# Reading a minibinder interface, mutant by mutant

Our starting design is a 65-residue minibinder that sits against a mostly helical patch of a eukaryotic ribosomal protein eL8/eL30/eS12/Gadd45 domain-containing protein. The structures and binding effects here are all model predictions, so experiments might tell a different story.

Target sequence: MGKKGKQTENINQKLGLAIRSGKHKVGFKATMKCLRNGQSKLVIISNNCPSIRKTQLEYMSILGGSKVLHFDGNNVELGTAVSRMHRVCVLSIQDPGDSDILTAVVN

Starting binder: SDEEIPEMVREVVEFAELRPGVPEEDILRFLARQMMKAPNIEAALEALPPDLREEARRILRELAQ

Folding the sequences together gives this model.
């Protein structure tokens, strides 16, 4: 049951602000590069990311010092949330700008 | 796919080589847990550098208990 709550809407608003006011990169390879360079502060993963890729991203985010947000939506919904014209399975936030998304994500 | 886990193994090893201070055993335990899900565990082991394969096999036996 894919019911979305008030908490999910707040995260989407914070994500949108981070995209507009900060710095981000979309895609698996770009995210891995940001993690390698220690530039990623938050990795956001769609709910339909394949399990092995999700697990790899989670582990590499821990090693790279990045928080992880499991987005409550598929790669189409995530792409829309980050103002893209295509599906987005994963992205990395380097600078949240004016958004408090990093303090809103607990891990 | 038969190549998902071997490819992941190669990528994690390459990443970890750039991150000194991560204990080798922790990385191998993570990889061993993923290898247990592989359709071909031997192919996944072959993706490791040869010098890590014996320790990975030990961990796999330990996890299988």
């Amino acid at each position: 049951m894919g019911k979305k709550g008030k908490q999910t809407e707040n995260i989407n608003q914070k994500l949108g602000l981070a995209i507009r006011s900060g710095k981000h990169k979309v895609g698996f390879k770009a995210t891995m590069k940001c993690l390698r360079n220690g530039q990623s502060k938050l990795v956001i993963i769609s709910n339909n990311c394949p399990s092995i890729r999700k697990t790899q991203l989670e582990y590499m985010s821990i090693l790279g010092g990045s928080k992880v947000l499991h987005f409550d939506g598929n790669n189409v919904e995530l792409g829309t949330a980050v103002s893209r014209m295509h599906r987005v399975c994963v992205l990395s936030i380097q600078d949240p700008g004016d958004s408090d998304i990093l303090t809103a994500v607990v891990n | 796919s038969d190549e998902e886990i071997p490819e992941m193994v190669r990528e994690v090893v390459e990443f970890a080589e750039l991150r000194p201070g991560v204990p080798e055993e922790d990385i191998l335990r993570f990889l061993a847990r993923q290898m247990m899900k592989a359709p071909n565990i031997e192919a996944a082991l072959e993706a490791l550098p040869p010098d890590l394969r014996e320790e990975a096999r030990r961990i796999l036996r330990e996890l299988a208990q």

Along the binder's first helix, Glu4, Ile5 and Met8 gather around target Ile52. Met8 also rests on target Gln56, which forms a hydrogen bond with binder Glu11. Further along, binder Phe15 nestles among target Leu35, Arg36, Met60 and Leu63.

In the following loop, binder Arg19 hydrogen-bonds to the backbone of target Leu35, and binder Val22 leans on target Leu63. The binder's second helix sets Phe30 against target Thr55 and Tyr59.

Every mutation is made in the binder. Each mutant is built from, and compared with, the best version so far, called the working design.

## 1. Glutamine 34 to valine

With glutamine 34 changed to valine, engagement with the target likely fades sharply. Gln34, in the second helix, only grazes target Thr55, yet the mutant cannot be placed reliably on the target. That light contact hardly explains the loss, though valine's poor fit in helices may contribute. Gln34 stays.

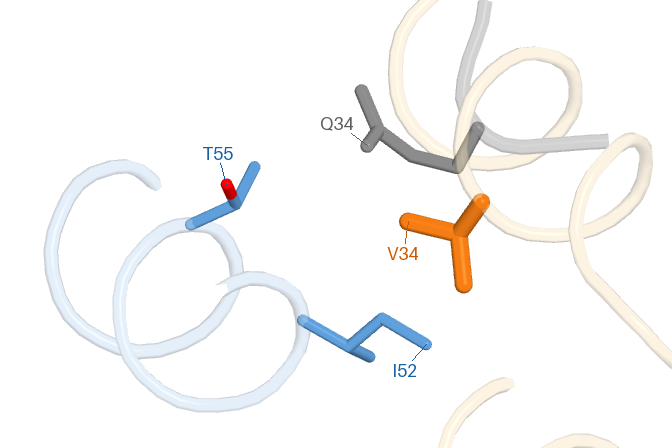
Glutamine 34 to valine, with the old side chain in gray, the new one in orange, and target Ile52 and Thr55 in blue. Each close-up shows one of several predicted models, with close polar atoms joined by dashes; the text counts only contacts that most of the models share.

## 2. Glutamate 11 to aspartate, aspartate 26 to glycine

In the mutant combining glutamate 11 to aspartate with aspartate 26 to glycine, predicted recognition of the target is far poorer. Glu11 starts out hydrogen-bonded to target Gln56, while Asp26, in the second helix, brushes target Tyr59. The mutant has no dependable bound structure to show what the shorter side chains do, so the cause is unclear. The pair is set aside.

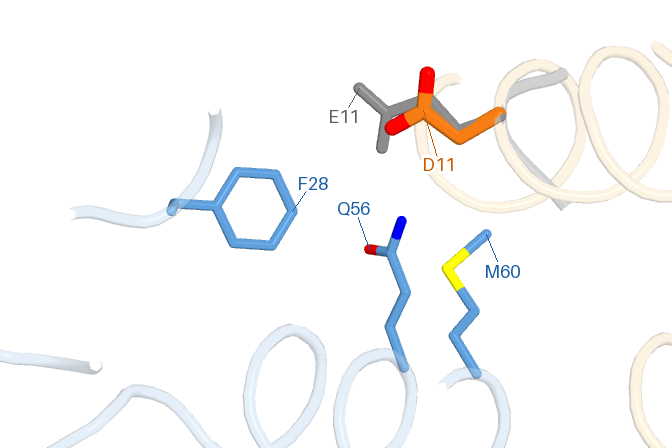
Glutamate 11 to aspartate, overlaid on the working design's pose, with target Phe28, Gln56 and Met60.

## 3. Valine 22 to glycine, aspartate 26 to tyrosine

Judged against the working design, valine 22 to glycine plus aspartate 26 to tyrosine gives a much looser modelled hold. No convincing complex emerges. Glycine removes the loop side chain that covers target Leu63, and tyrosine adds a large ring near target Tyr59. Either could be responsible, and neither is kept.

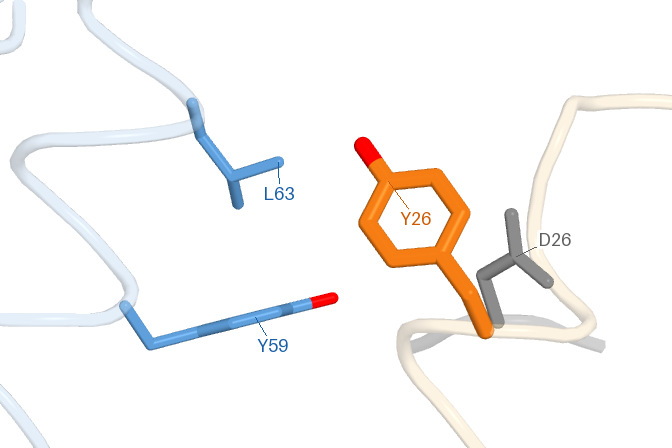
Aspartate 26 to tyrosine, overlaid on the working design's pose, beside target Tyr59 and Leu63.

## 4. Methionine 8 to tryptophan, glutamine 34 to valine

The changes are methionine 8 to tryptophan and glutamine 34 to valine, and the predicted effect is a far looser hold. Flexible Met8 fits against target Ile52 and Gln56, where a rigid double ring might be too bulky. However, Val34 alone already leaves the binder's position uncertain, as it is here, so we learn little about tryptophan. Both are dropped.

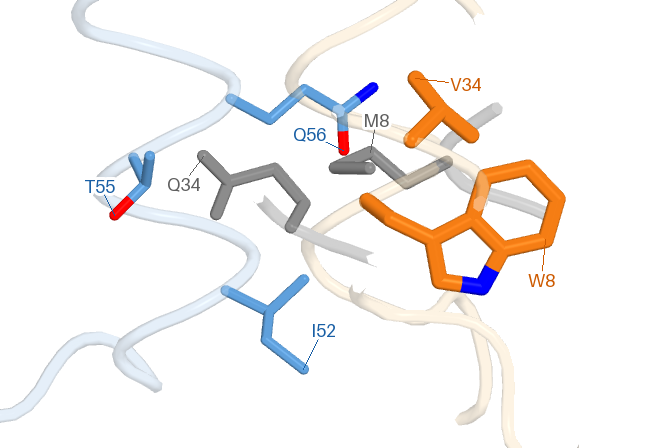
Methionine 8 to tryptophan and glutamine 34 to valine, overlaid on the working design's pose, with target Ile52, Thr55 and Gln56.

## 5. Arginine 19 to serine

Modelling arginine 19 to serine suggests much poorer binding. Arg19 reaches from the binder's loop to the backbone of target Leu35, and without it the binder finds no clear placement. Serine can form hydrogen bonds too, but is probably too short to span this gap. Arginine remains.

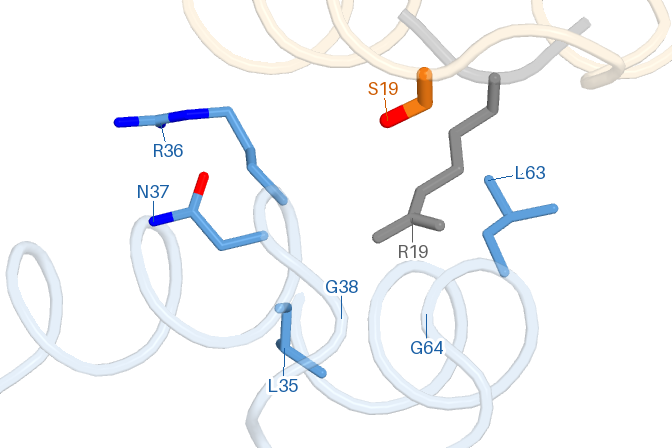
Arginine 19 to serine, near target Leu35, Arg36, Asn37 and Gly38.

## 6. Arginine 19 to histidine, isoleucine 27 to methionine

With arginine 19 to histidine and isoleucine 27 to methionine, engagement likely falls steeply. The original residues bond to the backbone of target Leu35 and skim target Tyr59, respectively, while the mutant's contacts cannot be trusted. Histidine, like serine, lacks arginine's reach, which makes position 19 a plausible cause, although the pair does not isolate it. The working design stands.

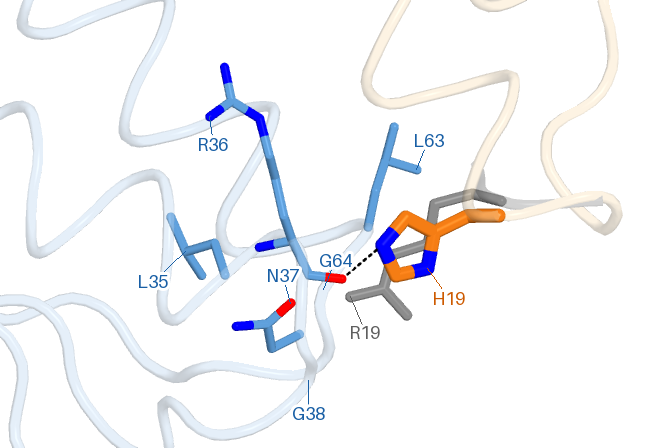
Arginine 19 to histidine, near target Leu35, Arg36 and Leu63.

## 7. Phenylalanine 15 to leucine

In the phenylalanine 15 to leucine mutant, computed recognition is far poorer. Phe15 fills the largely nonpolar patch formed by target Leu35, Arg36, Met60 and Leu63. Leucine is also hydrophobic, but yields no well-defined complex, suggesting that the ring's size and flat shape matter. Phe15 is retained.

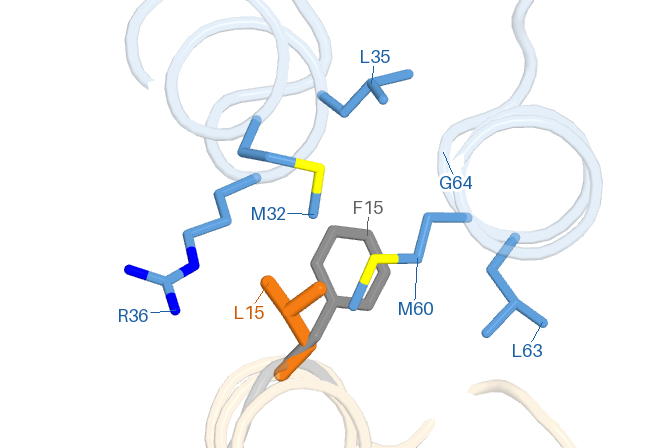
Phenylalanine 15 to leucine, overlaid on the working design's pose, among target Leu35, Arg36, Met60 and Leu63.

## 8. Methionine 8 to tyrosine

Compared with the working design, the methionine 8 to tyrosine mutant is expected to hold on much more loosely. Methionine can bend to fit between target Ile52 and Gln56, whereas with tyrosine the bound arrangement becomes doubtful. This first-helix site seems to suit a slender chain better than a ring, and Met8 stays.

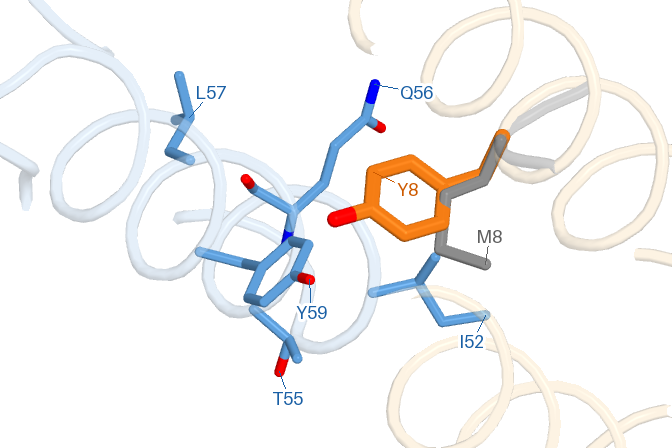
Methionine 8 to tyrosine, overlaid on the working design's pose, with target Ile52, Thr55 and Gln56.

## 9. Valine 12 to aspartate, isoleucine 27 to glutamine

Changing valine 12 to aspartate and isoleucine 27 to glutamine makes the predicted hold far looser. Val12 lightly touches target Gln56, Tyr59 and Met60, and binder Ile27 just reaches the same tyrosine. Polar groups are costly to shield from water, so either replacement could disturb the interface or the binder's own packing. The mutant lacks a credible placement and is discarded.

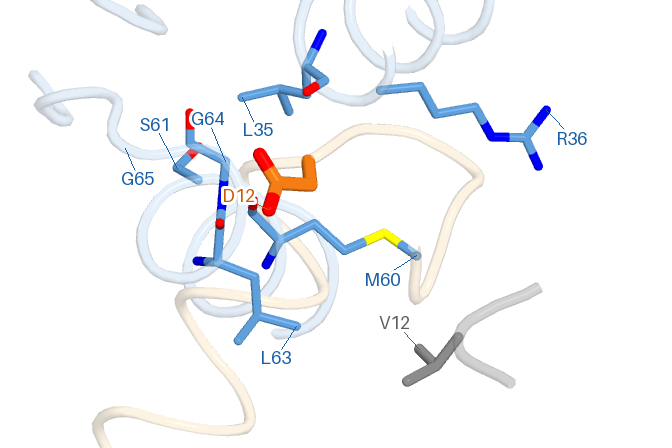
Valine 12 to aspartate, overlaid on the working design's pose, with target Leu35, Met60 and Leu63.

## 10. Phenylalanine 15 to glutamate

The prediction for phenylalanine 15 to glutamate points to much poorer binding. A negative charge replaces the ring lying against target Leu35, Met60 and Leu63, and no reliable complex results. Target Arg36 offers a possible opposite charge, but that apparently cannot make up for the lost packing. Phenylalanine stays.

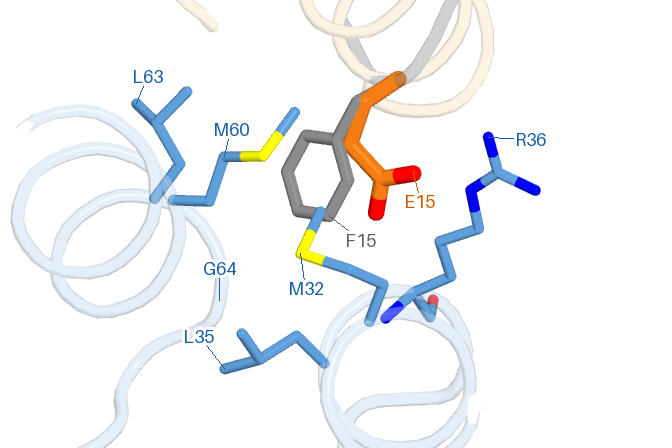
Phenylalanine 15 to glutamate, overlaid on the working design's pose, among target Leu35, Arg36, Met60 and Leu63.

## 11. Leucine 18 to alanine

With leucine 18 changed to alanine, engagement likely remains about steady. Both residues, at the end of the first helix, make only glancing contact with target Arg36, so leucine's extra bulk seems to add little. With no clear gain, the working design is unchanged.

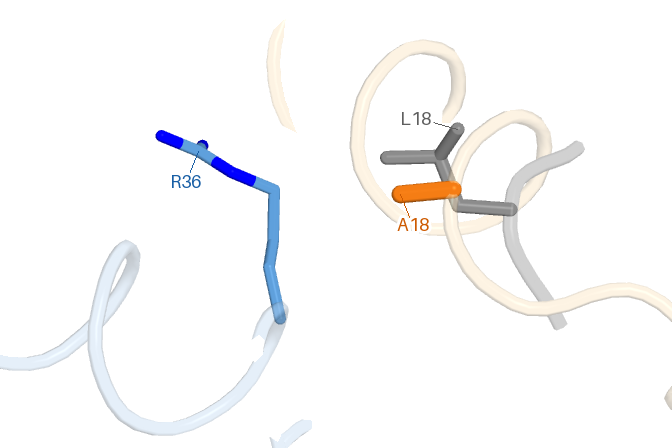
Leucine 18 to alanine, beside target Arg36.

## 12. Isoleucine 27 to methionine

In the isoleucine 27 to methionine mutant, predicted recognition is far better. Old and new side chains both merely brush target Tyr59, so direct contact does not explain the gain. Unbranched methionine may let the helices settle differently: binder Val12 now packs against that tyrosine, and binder Asp26 hydrogen-bonds to it.

This becomes the working design. It also points to histidine as the likely problem in mutant 6.

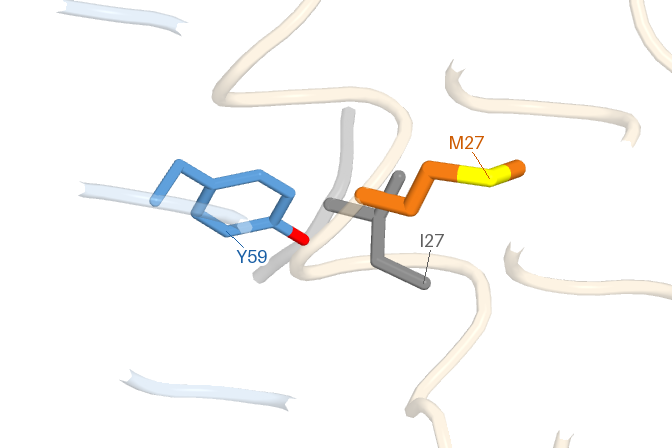
Isoleucine 27 to methionine, beside target Tyr59.

## 13. Phenylalanine 30 to leucine, glutamine 34 to histidine

Against the new working design, phenylalanine 30 to leucine with glutamine 34 to histidine has a much looser computed hold. Phe30 lies across target Thr55 and Tyr59, with binder Gln34 at the fringe of that threonine. Losing the broad phenyl ring could explain why the mutant has no settled position, but replacing Gln34 alone is also costly in mutant 1. Neither mutation goes forward.

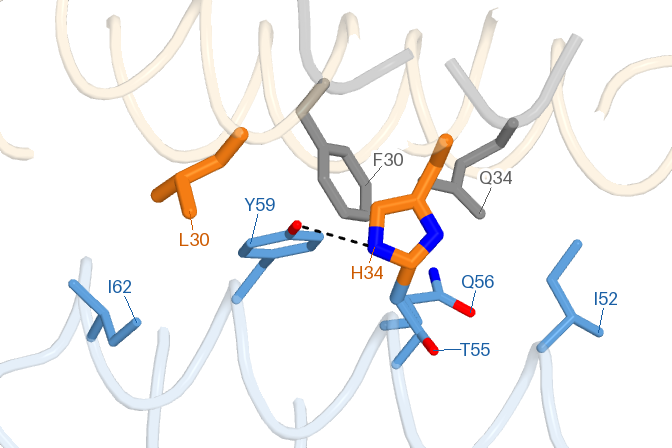
Phenylalanine 30 to leucine and glutamine 34 to histidine, near target Ile52, Thr55 and Tyr59.

## 14. Methionine 8 to histidine, aspartate 26 to isoleucine

Here the changes are methionine 8 to histidine and aspartate 26 to isoleucine, and the expected hold is far looser. In the working design, Met8 rests on target Gln56 and binder Asp26 hydrogen-bonds to target Tyr59. Histidine puts another ring at position 8, while isoleucine adds branched, nonpolar bulk at 26. Either could hurt, and the mutant's placement is too uncertain to say more. Both are dropped.

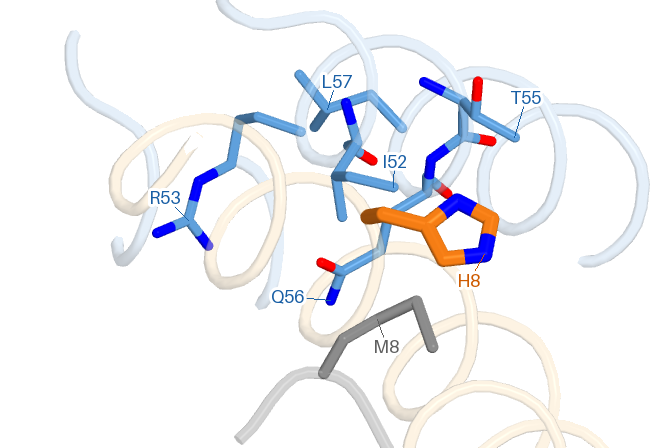
Methionine 8 to histidine, overlaid on the working design's pose, with target Ile52, Arg53 and Gln56.

## 15. Valine 12 to histidine

Modelling valine 12 to histidine suggests much weaker binding. Val12 now sits snugly against target Tyr59, and its replacement leaves no trustworthy complex. A larger, more polar ring probably fits poorly there, consistent with the result for the Asp12 double mutant. Valine is kept.

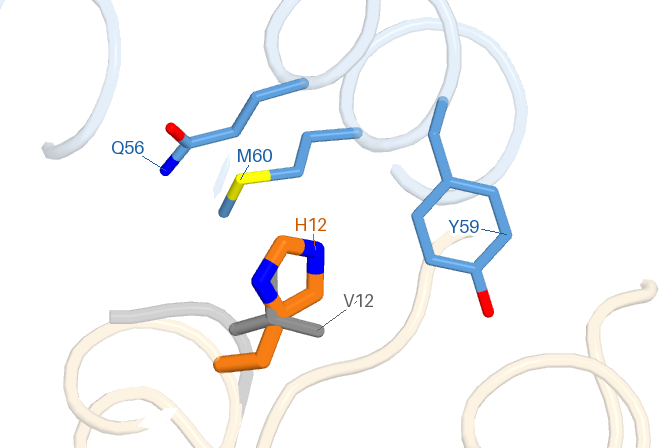
Valine 12 to histidine, overlaid on the working design's pose, with target Gln56, Tyr59 and Met60.

## 16. Leucine 18 to alanine, aspartate 26 to glycine

With leucine 18 to alanine and aspartate 26 to glycine, engagement likely strengthens. Ala18 presses against target Arg36, which leucine only grazes. Binder Gly26 gives up the hydrogen bond to target Tyr59 and keeps just a light touch, so that bond appears dispensable.

Smaller side chains may allow a closer approach, but neither mutation is tested alone in this background. Both join Met27 in the working design.

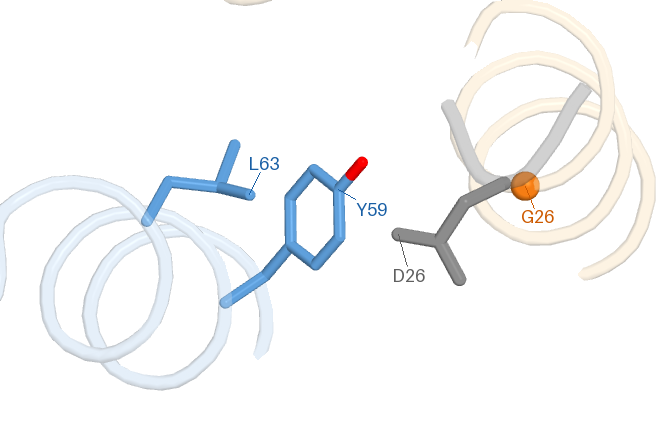
Aspartate 26 to glycine, near target Tyr59 and Leu63.

## 17. Phenylalanine 15 to methionine, alanine 32 to valine

In the mutant pairing phenylalanine 15 to methionine with alanine 32 to valine, modelled recognition is far poorer. Met15 still meets target Leu35, Arg36, Met60 and Leu63, and binder position 32 has no consistent target contact before or after. The contacts therefore leave the loss unexplained. Methionine may fill the patch less well, or valine may strain the second helix. Neither is adopted.

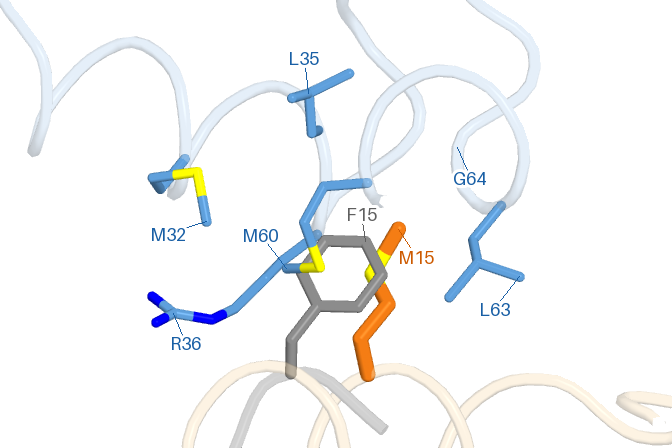
Phenylalanine 15 to methionine, among target Leu35, Arg36, Met60 and Leu63.

## 18. Glutamate 11 to aspartate, proline 39 to glutamate

Judged against the working design, glutamate 11 to aspartate plus proline 39 to glutamate gives a firmer predicted hold. Asp11 preserves the hydrogen bond to target Gln56 while its packing shifts from target Phe28 to Met32. Binder position 39, in a loop, makes no lasting target contact either way, but could act through the fold or overall charge. The credit cannot be divided, and both are kept.

Asp11 and Gly26, the pair that fares so badly in mutant 2, now coexist, so their effect seems to depend on the surrounding sequence.

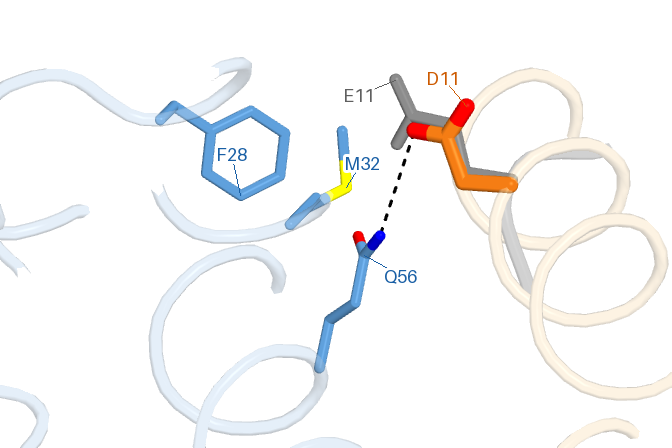
Glutamate 11 to aspartate, with target Phe28, Met32 and Gln56.

## The resulting design and what the target wants

Mutant 18 is the best design overall, with a confidently modelled interface and far better predicted binding than the start. It carries glutamate 11 to aspartate, leucine 18 to alanine, aspartate 26 to glycine, isoleucine 27 to methionine and proline 39 to glutamate.

Final binder: SDEEIPEMVRDVVEFAEARPGVPEEGMLRFLARQMMKAENIEAALEALPPDLREEARRILRELAQ

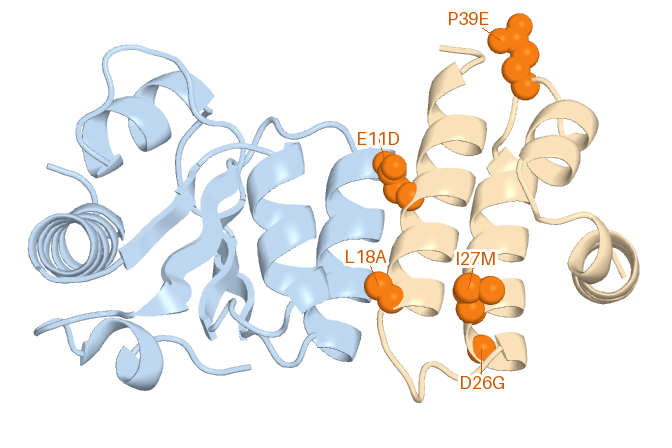
The final complex, with the target in pale blue, the binder in pale orange and the side chains that differ from the start as orange spheres.

The predictions favor a closely fitted hydrophobic face on the binder. That means a phenyl ring at position 15 for target Leu35, Arg36, Met60 and Leu63, flexible methionine at 8 for target Ile52 and Gln56, and compact valine at 12 for target Tyr59. Methionine is strongly preferred to isoleucine at 27. Binder Glu4, Ile5, Val22 and Phe30 complete the packing, though none is tested alone.

The favored polar contacts are an acidic side chain at 11, bonded to target Gln56, and a long arginine at 19 reaching the target backbone, at Arg36 in the final model. Small residues suit 18 and 26 together, at least alongside Met27.

The same predictions argue against rings at 8, polar or bulky residues at 12, giving up the ring at 15, shortening 19 and placing valine at 34.